Substitutions in a nanobody against ribosomal protein bS6

The target was small ribosomal subunit protein bS6: MPLYESTFILRQDIPVHDIHKITDHFVQIVLKEGGSLVKKEYWGLRTLSYEIRKNKKGHYMLLGLSCDAPAVKNLERQYKIDENVINFMTVKVDSLTDVPSPMMQTPSDLGALGNNYTE

The starting nanobody, numbered sequentially along its chain, was: QVQLQESGGGLVQPGGSLRLSCAASGFTFSRYVMYWVRQAPEKGLEWVSVILYDGSDKYYADSVKGRFTVSRDNAKNTLYLQMNSLKPEDAAQYYCAKVSQRSGPEPFDVRGQGTQVTVSS

Folding the sequences together gives this model.
Amino acid sequence: MPLYESTFILRQDIPVHDIHKITDHFVQIVLKEGGSLVKKEYWGLRTLSYEIRKNKKGHYMLLGLSCDAPAVKNLERQYKIDENVINFMTVKVDSLTDVPSPMMQTPSDLGALGNNYTE
Amino acid sequence: QVQLQESGGGLVQPGGSLRLSCAASGFTFSRYVMYWVRQAPEKGLEWVSVILYDGSDKYYADSVKGRFTVSRDNAKNTLYLQMNSLKPEDAAQYYCAKVSQRSGPEPFDVRGQGTQVTVSS
């Protein structure tokens, strides 16, 4: 089963509770297509390299996935039609680590003190 | 060195309840998304439930939603599955698993012998 890192970015004005609900929807899509969730990381609200749909910041979410290419294509189709998703990128990888990504160590605009990802 | 040891299976009547346990060792349990999977005779592995890191995020297969509850105790390195309103279709060998972190033919890293759940007859 191939592995992917799928990163998506939500509009900056989304409340944290709704970020989790939106993310759960995308996770369910992958699970129903026969894929598996390996890793899920919320990287926080971060400044974008350029403005997208009047957003200067966005909520970054990483999904580490074990699934086939058709499941990725379906997931990215679902990203495209969701008005809350302002950008995304999925990259095929050889492995997924058990250590938190470097972005979990980088301060976000919600503040590093607000991140509750513990080892 | 990853070790997963399932327990708590048994024979129950339809509508009955069981609580499965999975003792984990040889890895940092709290860093991993954990699965319950099951295998009925002449069938492949079917995922049942998923629980993330601190246990606050949970997902269920449609066939068990509302009847099964997954939980974890990271201080005890233990994964649980509470199974209520059991049906004959739930009869299977149940395994706990983490997902393989390397590309390969099988997504689930099944290490234990599993625990048998048998529903009536």

All structures and binding outcomes here came from a model, and none was measured.

L52D, placed in the starting nanobody, shifted predicted binding unfavorably. In CDR2, L52 had rested against target L37 and K40, whereas the aspartate left L37 and only grazed K40. It probably gave up hydrophobic contact without gaining a salt bridge in return.

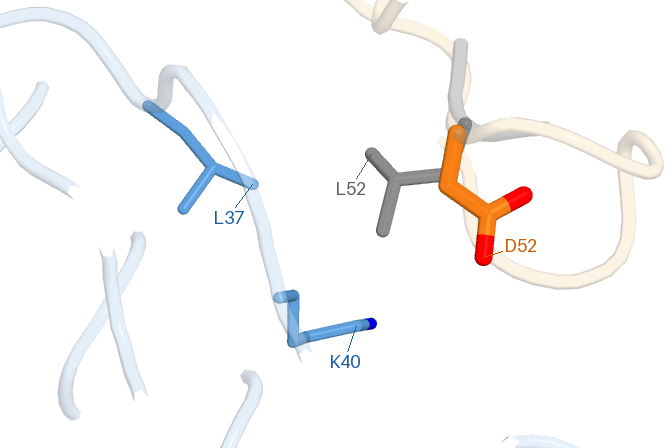
L52D near target L37 and K40, with the old side chain gray, the new one orange and target residues blue. Here and below, any dashes link polar atoms that lie close in one sampled model; the discussion ignores those that don't recur across predictions.

L52K + P105A, applied to the same parent sequence, yielded a far looser predicted binder, with no reliable placement on the target. A lysine at binder position 52 may have repelled target K40, although its effect could not be separated from the loss of the CDR3 proline near target M1.

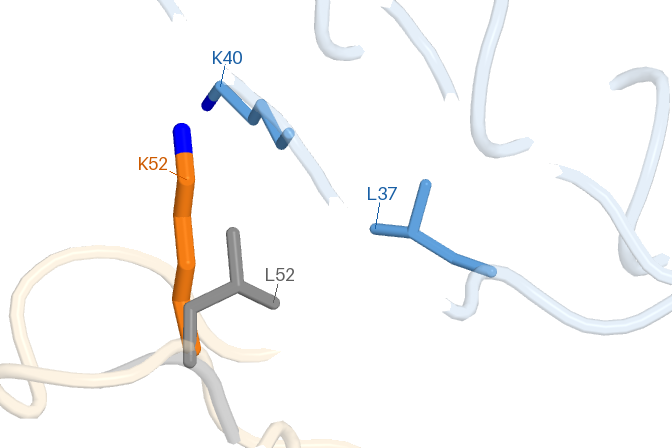
L52K overlaid on the parent's pose, with target L37 and K40.

The model output for R102Y + S103Y + G104D + P105S was greatly impaired binding, without a dependable pose. In the parent's CDR3, S103 and G104 had formed backbone hydrogen bonds with target D94 and M1. Rewriting this stretch, glycine and proline included, may have changed the loop shape those bonds needed.

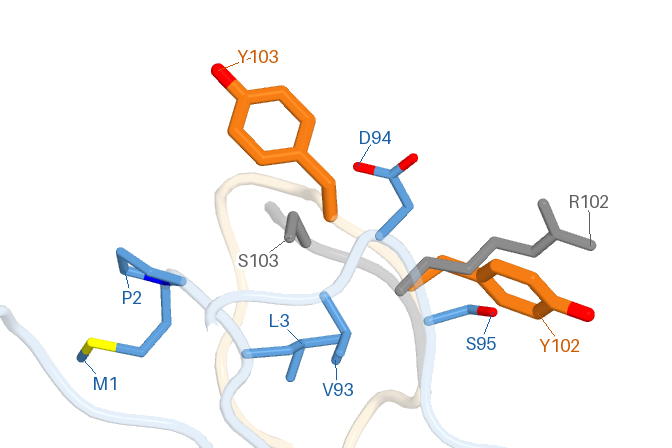
S103Y and R102Y with target M1, P2, L3 and V93 to S95.

With V50I + S100T + S103Y + F108L, the predicted hold on the target became far looser. Binder V50 had contacted target L31, and binder S103 had paired with the backbone of target D94, while the other two, both in CDR3, made only glancing contact. The complex was too uncertain to reveal a cause.

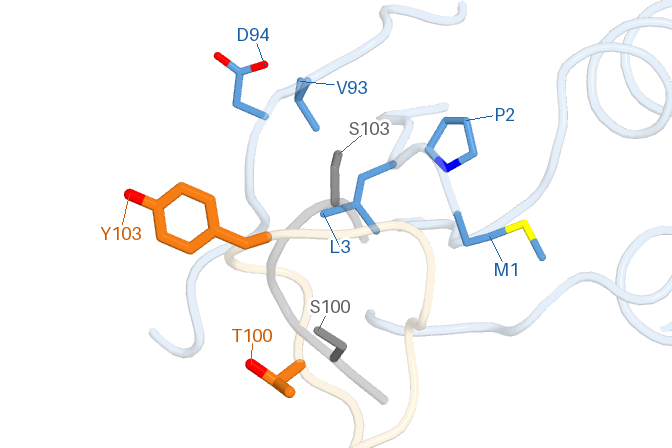
S103Y and S100T overlaid on the parent's pose, with target M1, P2, L3, V93 and D94.

Set against the parent sequence, V33F + L52D + D57E + S100V was far inferior in predicted binding. No convincing pose emerged. The variant included the aspartate that had already hurt alone, and a phenylalanine in CDR1 may have crowded the spot where V33 met target V38.

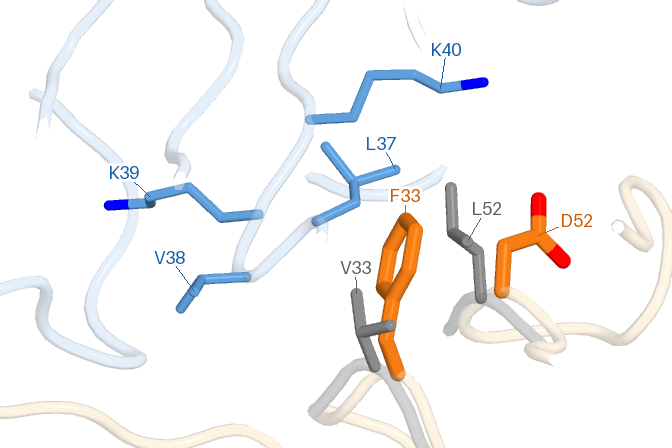
V33F and L52D with target L37 to K40.

Q101R, placed in the parent sequence, shifted predicted binding favorably. The CDR3 glutamine had hydrogen-bonded to the backbone of target L96. Arginine kept the backbone pairing with L96, added a hydrogen bond to the backbone of target T97, and lay along target V38, L96, T97 and D98. Its longer reach apparently outweighed the nearby positive charge of target K39. Q101R was carried forward.

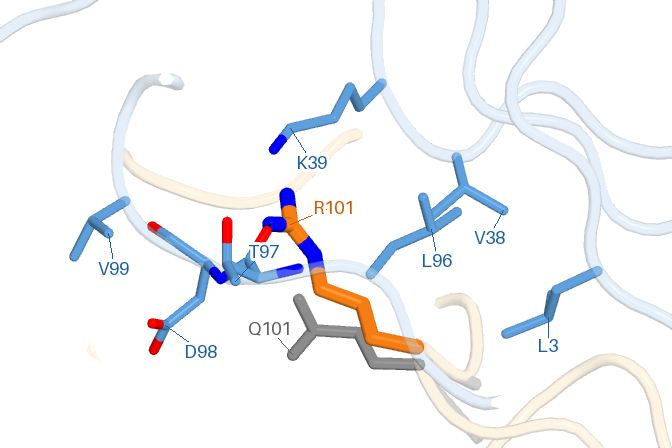
Q101R with target V38, K39 and L96 to V99.

Applying S30D + Y53T + R101Y + R102N yielded a much looser predicted binder that could not be placed with confidence. It removed the newly gained arginine along with CDR2's Y53, which had hydrogen-bonded to the backbone of target K40 and leaned on target N116 and Y117. Either loss could have contributed.

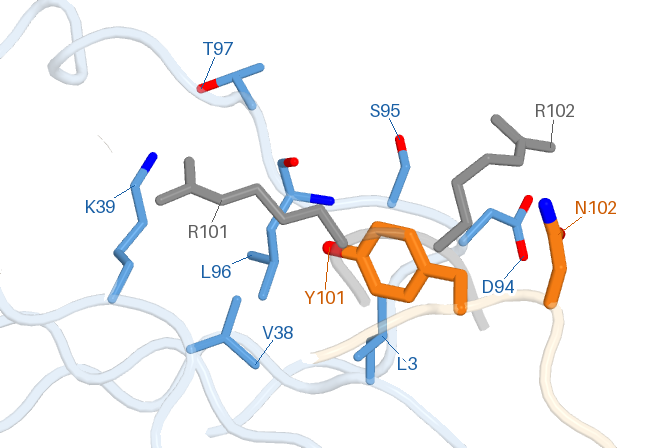
R101Y and R102N overlaid on the parent's pose, with target V38, K39 and D94 to T97.

For L52D + E106R, the model returned impaired binding. Binder D52 again lost target L37 and only brushed K40, while R106 in CDR3 gave up a marginal contact with target M1. Binder V33 and Y53 gained contact with target L37 and K39, respectively, which seemingly did not compensate.

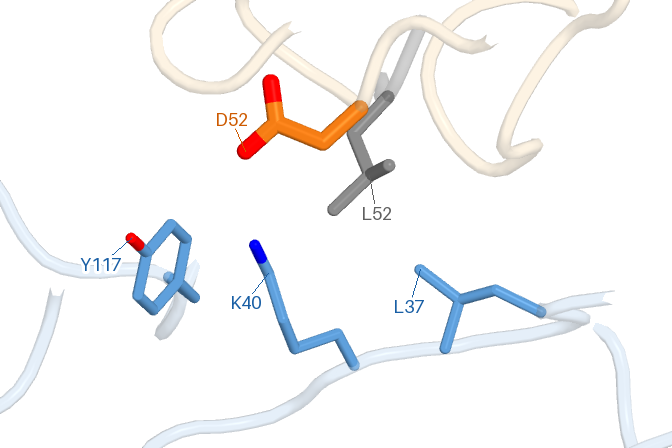
L52D with target L37, K40 and Y117.

The change V33I + P105K made the predicted hold tighter. In CDR1, valine had reached only target V38, but isoleucine, one carbon larger, covered L37, V38 and K39 along that strand. In CDR3, K105 formed a backbone hydrogen bond with target M1, possibly helped by the amide hydrogen that proline lacks. Binder V99 and P107 also settled against target S36 and M1. Neither substitution was tested alone, and both entered the parent sequence.

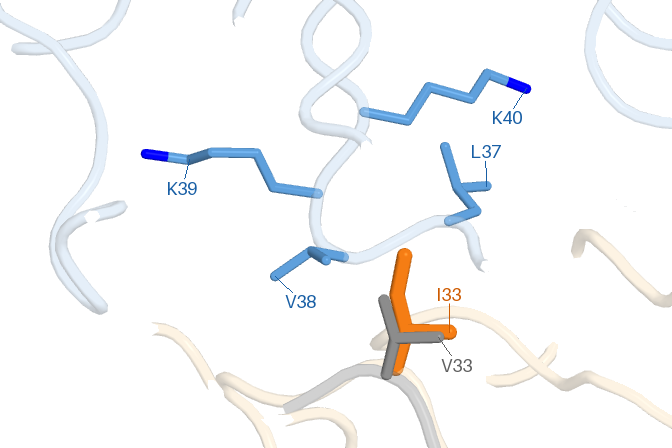
V33I with target L37 to K40.

Compared with that parent sequence, Y35N + Y53E was inferior in predicted binding. Binder Y35 had lain against target S36 and hydrogen-bonded to the backbone of L37, while binder Y53 had bonded to the backbone of target K40. Neither replacement kept a stable contact, probably for lack of reach, and binder V50 lost target L31.

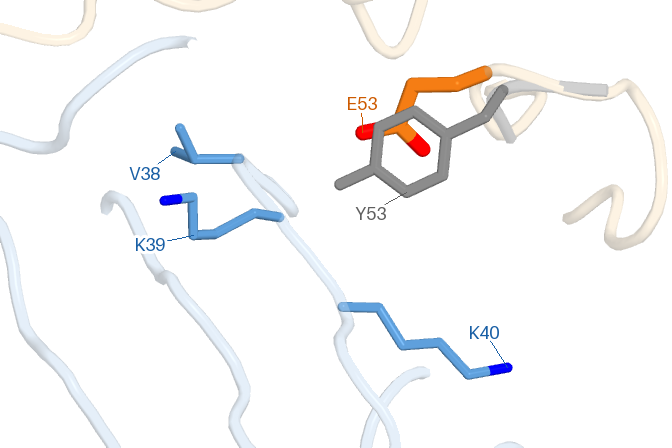
Y53E with target V38, K39 and K40.

R31H + R101Q + R102W + P107A shifted predicted binding very unfavorably and left no trustworthy pose. Reverting binder R101 undid an earlier gain, which plausibly explained part of the drop. The variant also removed the proline resting on target M1 and put a bulky tryptophan into CDR3.

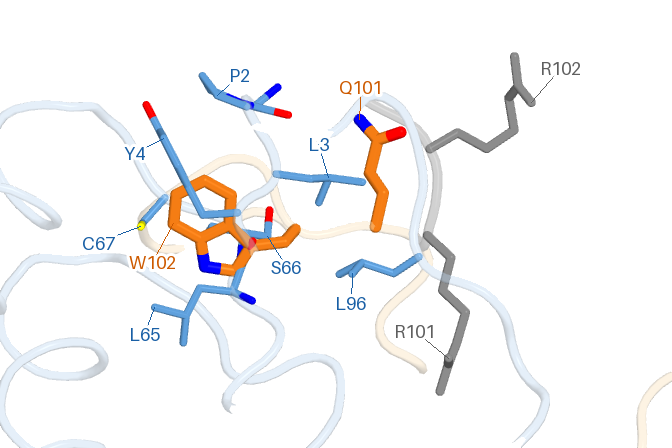
R101Q and R102W overlaid on the parent's pose, with target M1 to Y4, L65 to C67 and L96.

L52D + Y53V + D57S + E106S, applied to the parent sequence, yielded a tighter predicted binder. The salt bridge to target K40 passed from binder D57 to D52, and the new S57 hydrogen-bonded to target D24 and K40. Binder Y59 gained a hydrogen bond to K40, and the backbone of binder Y60 gained one to target Q28. Neither V53 nor S106 held a steady contact, and binder P107 lost target M1.

The earlier D52 variants had all kept an acid at position 57. A likely reading is that two acids competed for the same lysine, while serine freed it for D52 and also suited the acidic target D24 better. That pairing was never isolated, and all four substitutions were carried forward.

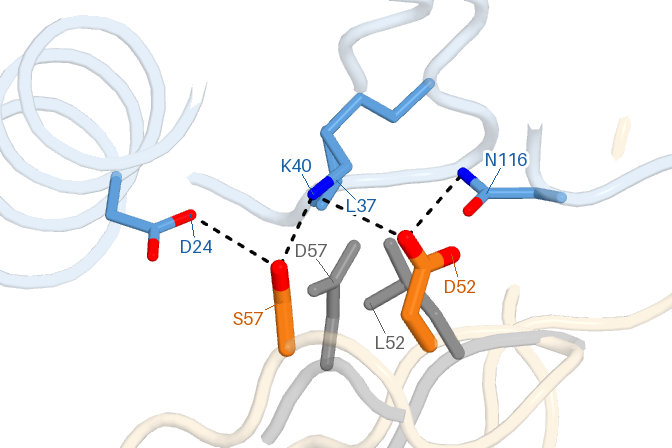
L52D and D57S with target D24, L37, K40 and N116.

The model output for R101V + F108Y was impaired binding. Binder V101 kept its backbone pairing and contact with target L96, but lost target V38, T97 and the salt bridge that arginine had by then formed with D98. Binder position 108 only skimmed target S36 either way, so the shorter side chain at 101 was the likelier cause.

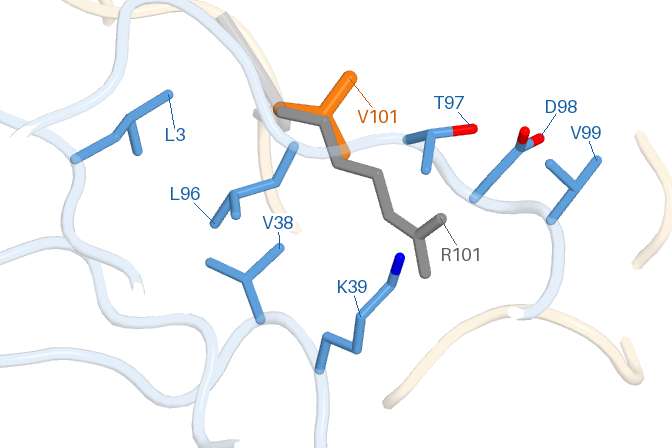
R101V with target V38, K39 and L96 to V99.

With R31G + Y35R + Y59H + R102N, the predicted hold was far looser and the pose unresolved. Besides Y35, the binder lost Y59, whose ring had covered D24, V27 and L31 on the target helix while it hydrogen-bonded to target D24 and K40. Losing both tyrosines probably mattered more than the peripheral arginines did.

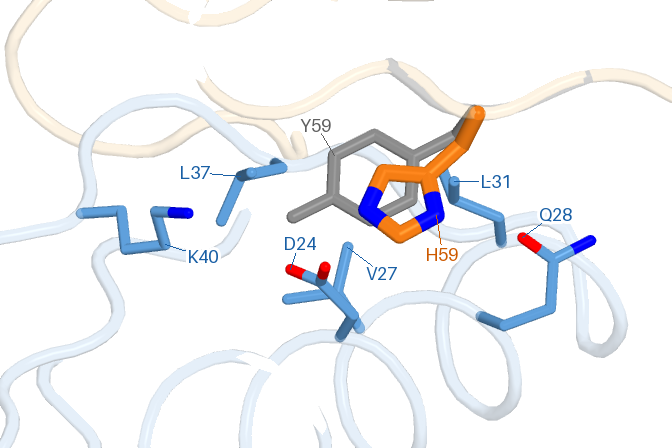
Y59H overlaid on the parent's pose, with target D24, V27, Q28, L31 and K40.

Set against the parent sequence, V53Y + K105R was about indistinguishable in predicted binding and was not kept. Binder Y53 regained its hydrogen bond to the backbone of target K40, but binder Y59 lost its bond to that residue, and R105 lost the backbone pairing with target M1. The gain and losses may have cancelled.

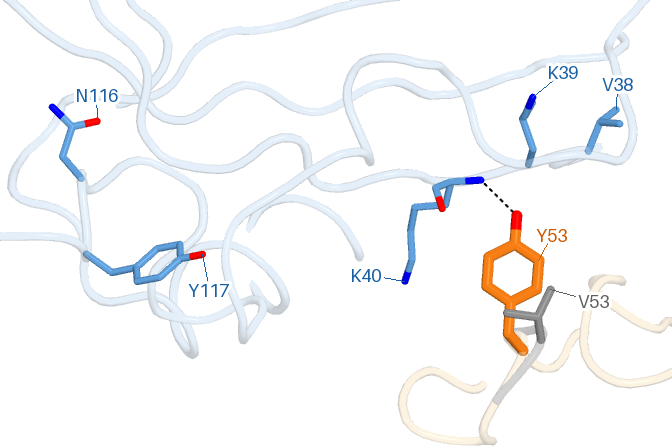
V53Y with target V38 to K40, N116 and Y117.

S30H + I33W, placed in the parent's CDR1, shifted predicted binding unfavorably. Position 30 had no stable contact before or after. Tryptophan extended along the target strand to K40, but the polar links from binder Y32, D52 and S57 to target D98, K40 and D24, respectively, disappeared. The large ring apparently gained surface at its neighbors' expense.

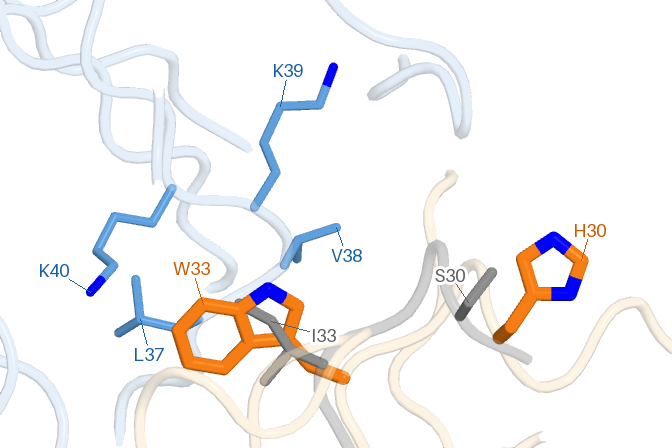
I33W and S30H with target L37 to K40.

Applying V50L + V53H yielded a looser predicted binder. In CDR2, L50 still met target L31 and position 53 remained unengaged, so direct contacts did not explain the result. Elsewhere, binder Y35 slipped off target S36, and binder S57 and Y59 lost hydrogen bonds to target D24 and K40, respectively, suggesting an indirect disturbance.

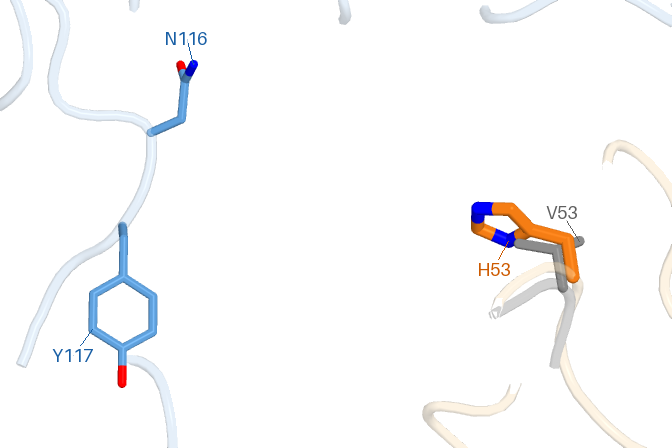
V53H with target N116 and Y117.

For S30I + V53I + Y59R + S100R, the model returned severely impaired binding and no credible complex. Of the binder residues replaced, only Y59 had been closely engaged. Arginine was probably a poor stand-in for its ring against target V27 and L31, though the other substitutions may have contributed.

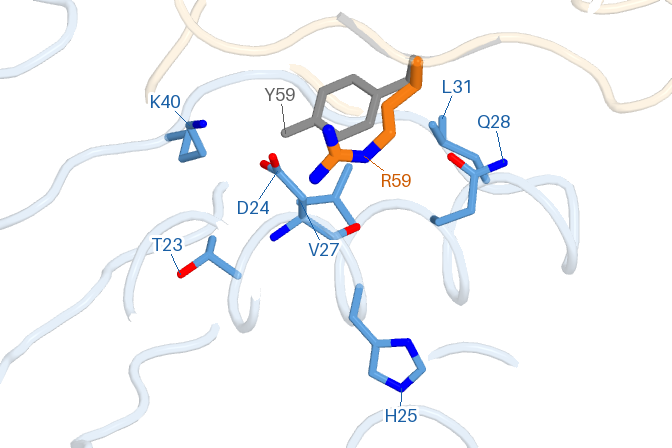
Y59R overlaid on the parent's pose, with target D24, V27, Q28, L31 and K40.

The best design overall carried V33I + L52D + Y53V + D57S + Q101R + P105K + E106S. Its predicted binding was far better than the starting nanobody's, and its interface was modelled with confidence.

Its sequence was: QVQLQESGGGLVQPGGSLRLSCAASGFTFSRYIMYWVRQAPEKGLEWVSVIDVDGSSKYYADSVKGRFTVSRDNAKNTLYLQMNSLKPEDAAQYYCAKVSRRSGKSPFDVRGQGTQVTVSS

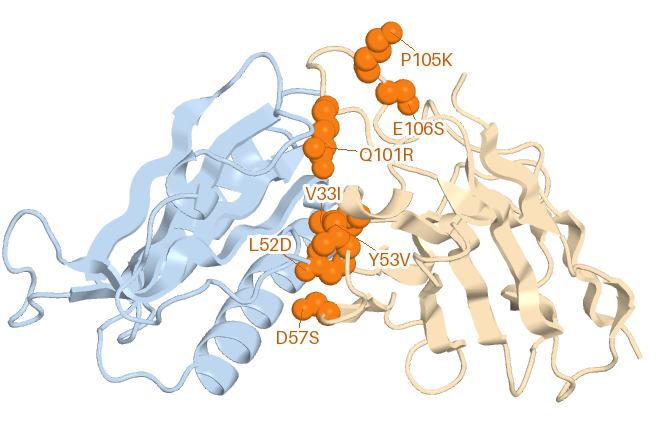
The final complex, with the target pale blue, the binder pale orange and side chains that differ from the start as orange spheres.

Along the target's S36 to K40 strand, the predictions favored a medium-sized hydrophobic residue, isoleucine, at binder position 33, supported by Y35 and V99. Against the target helix they favored keeping binder W47, V50 and Y59 around target L31, with binder D62 paired to target K32. Target K40 and D24 were best served by an acid at binder position 52 together with a small, neutral hydrogen-bonding residue at 57. In CDR3, the clearest preference was arginine at 101, reaching target L96 to D98, followed by a loop at 103 to 105 whose backbone could pair with target D94 and M1.

The predictions disfavored D52 while position 57 was still acidic. Variants with an aromatic at 33, a shorter side chain at 101, tyrosine at 103, or a replacement for Y35 or Y59 also fared worse, although those substitutions always came with others, so each remained a suspect rather than a proven cause.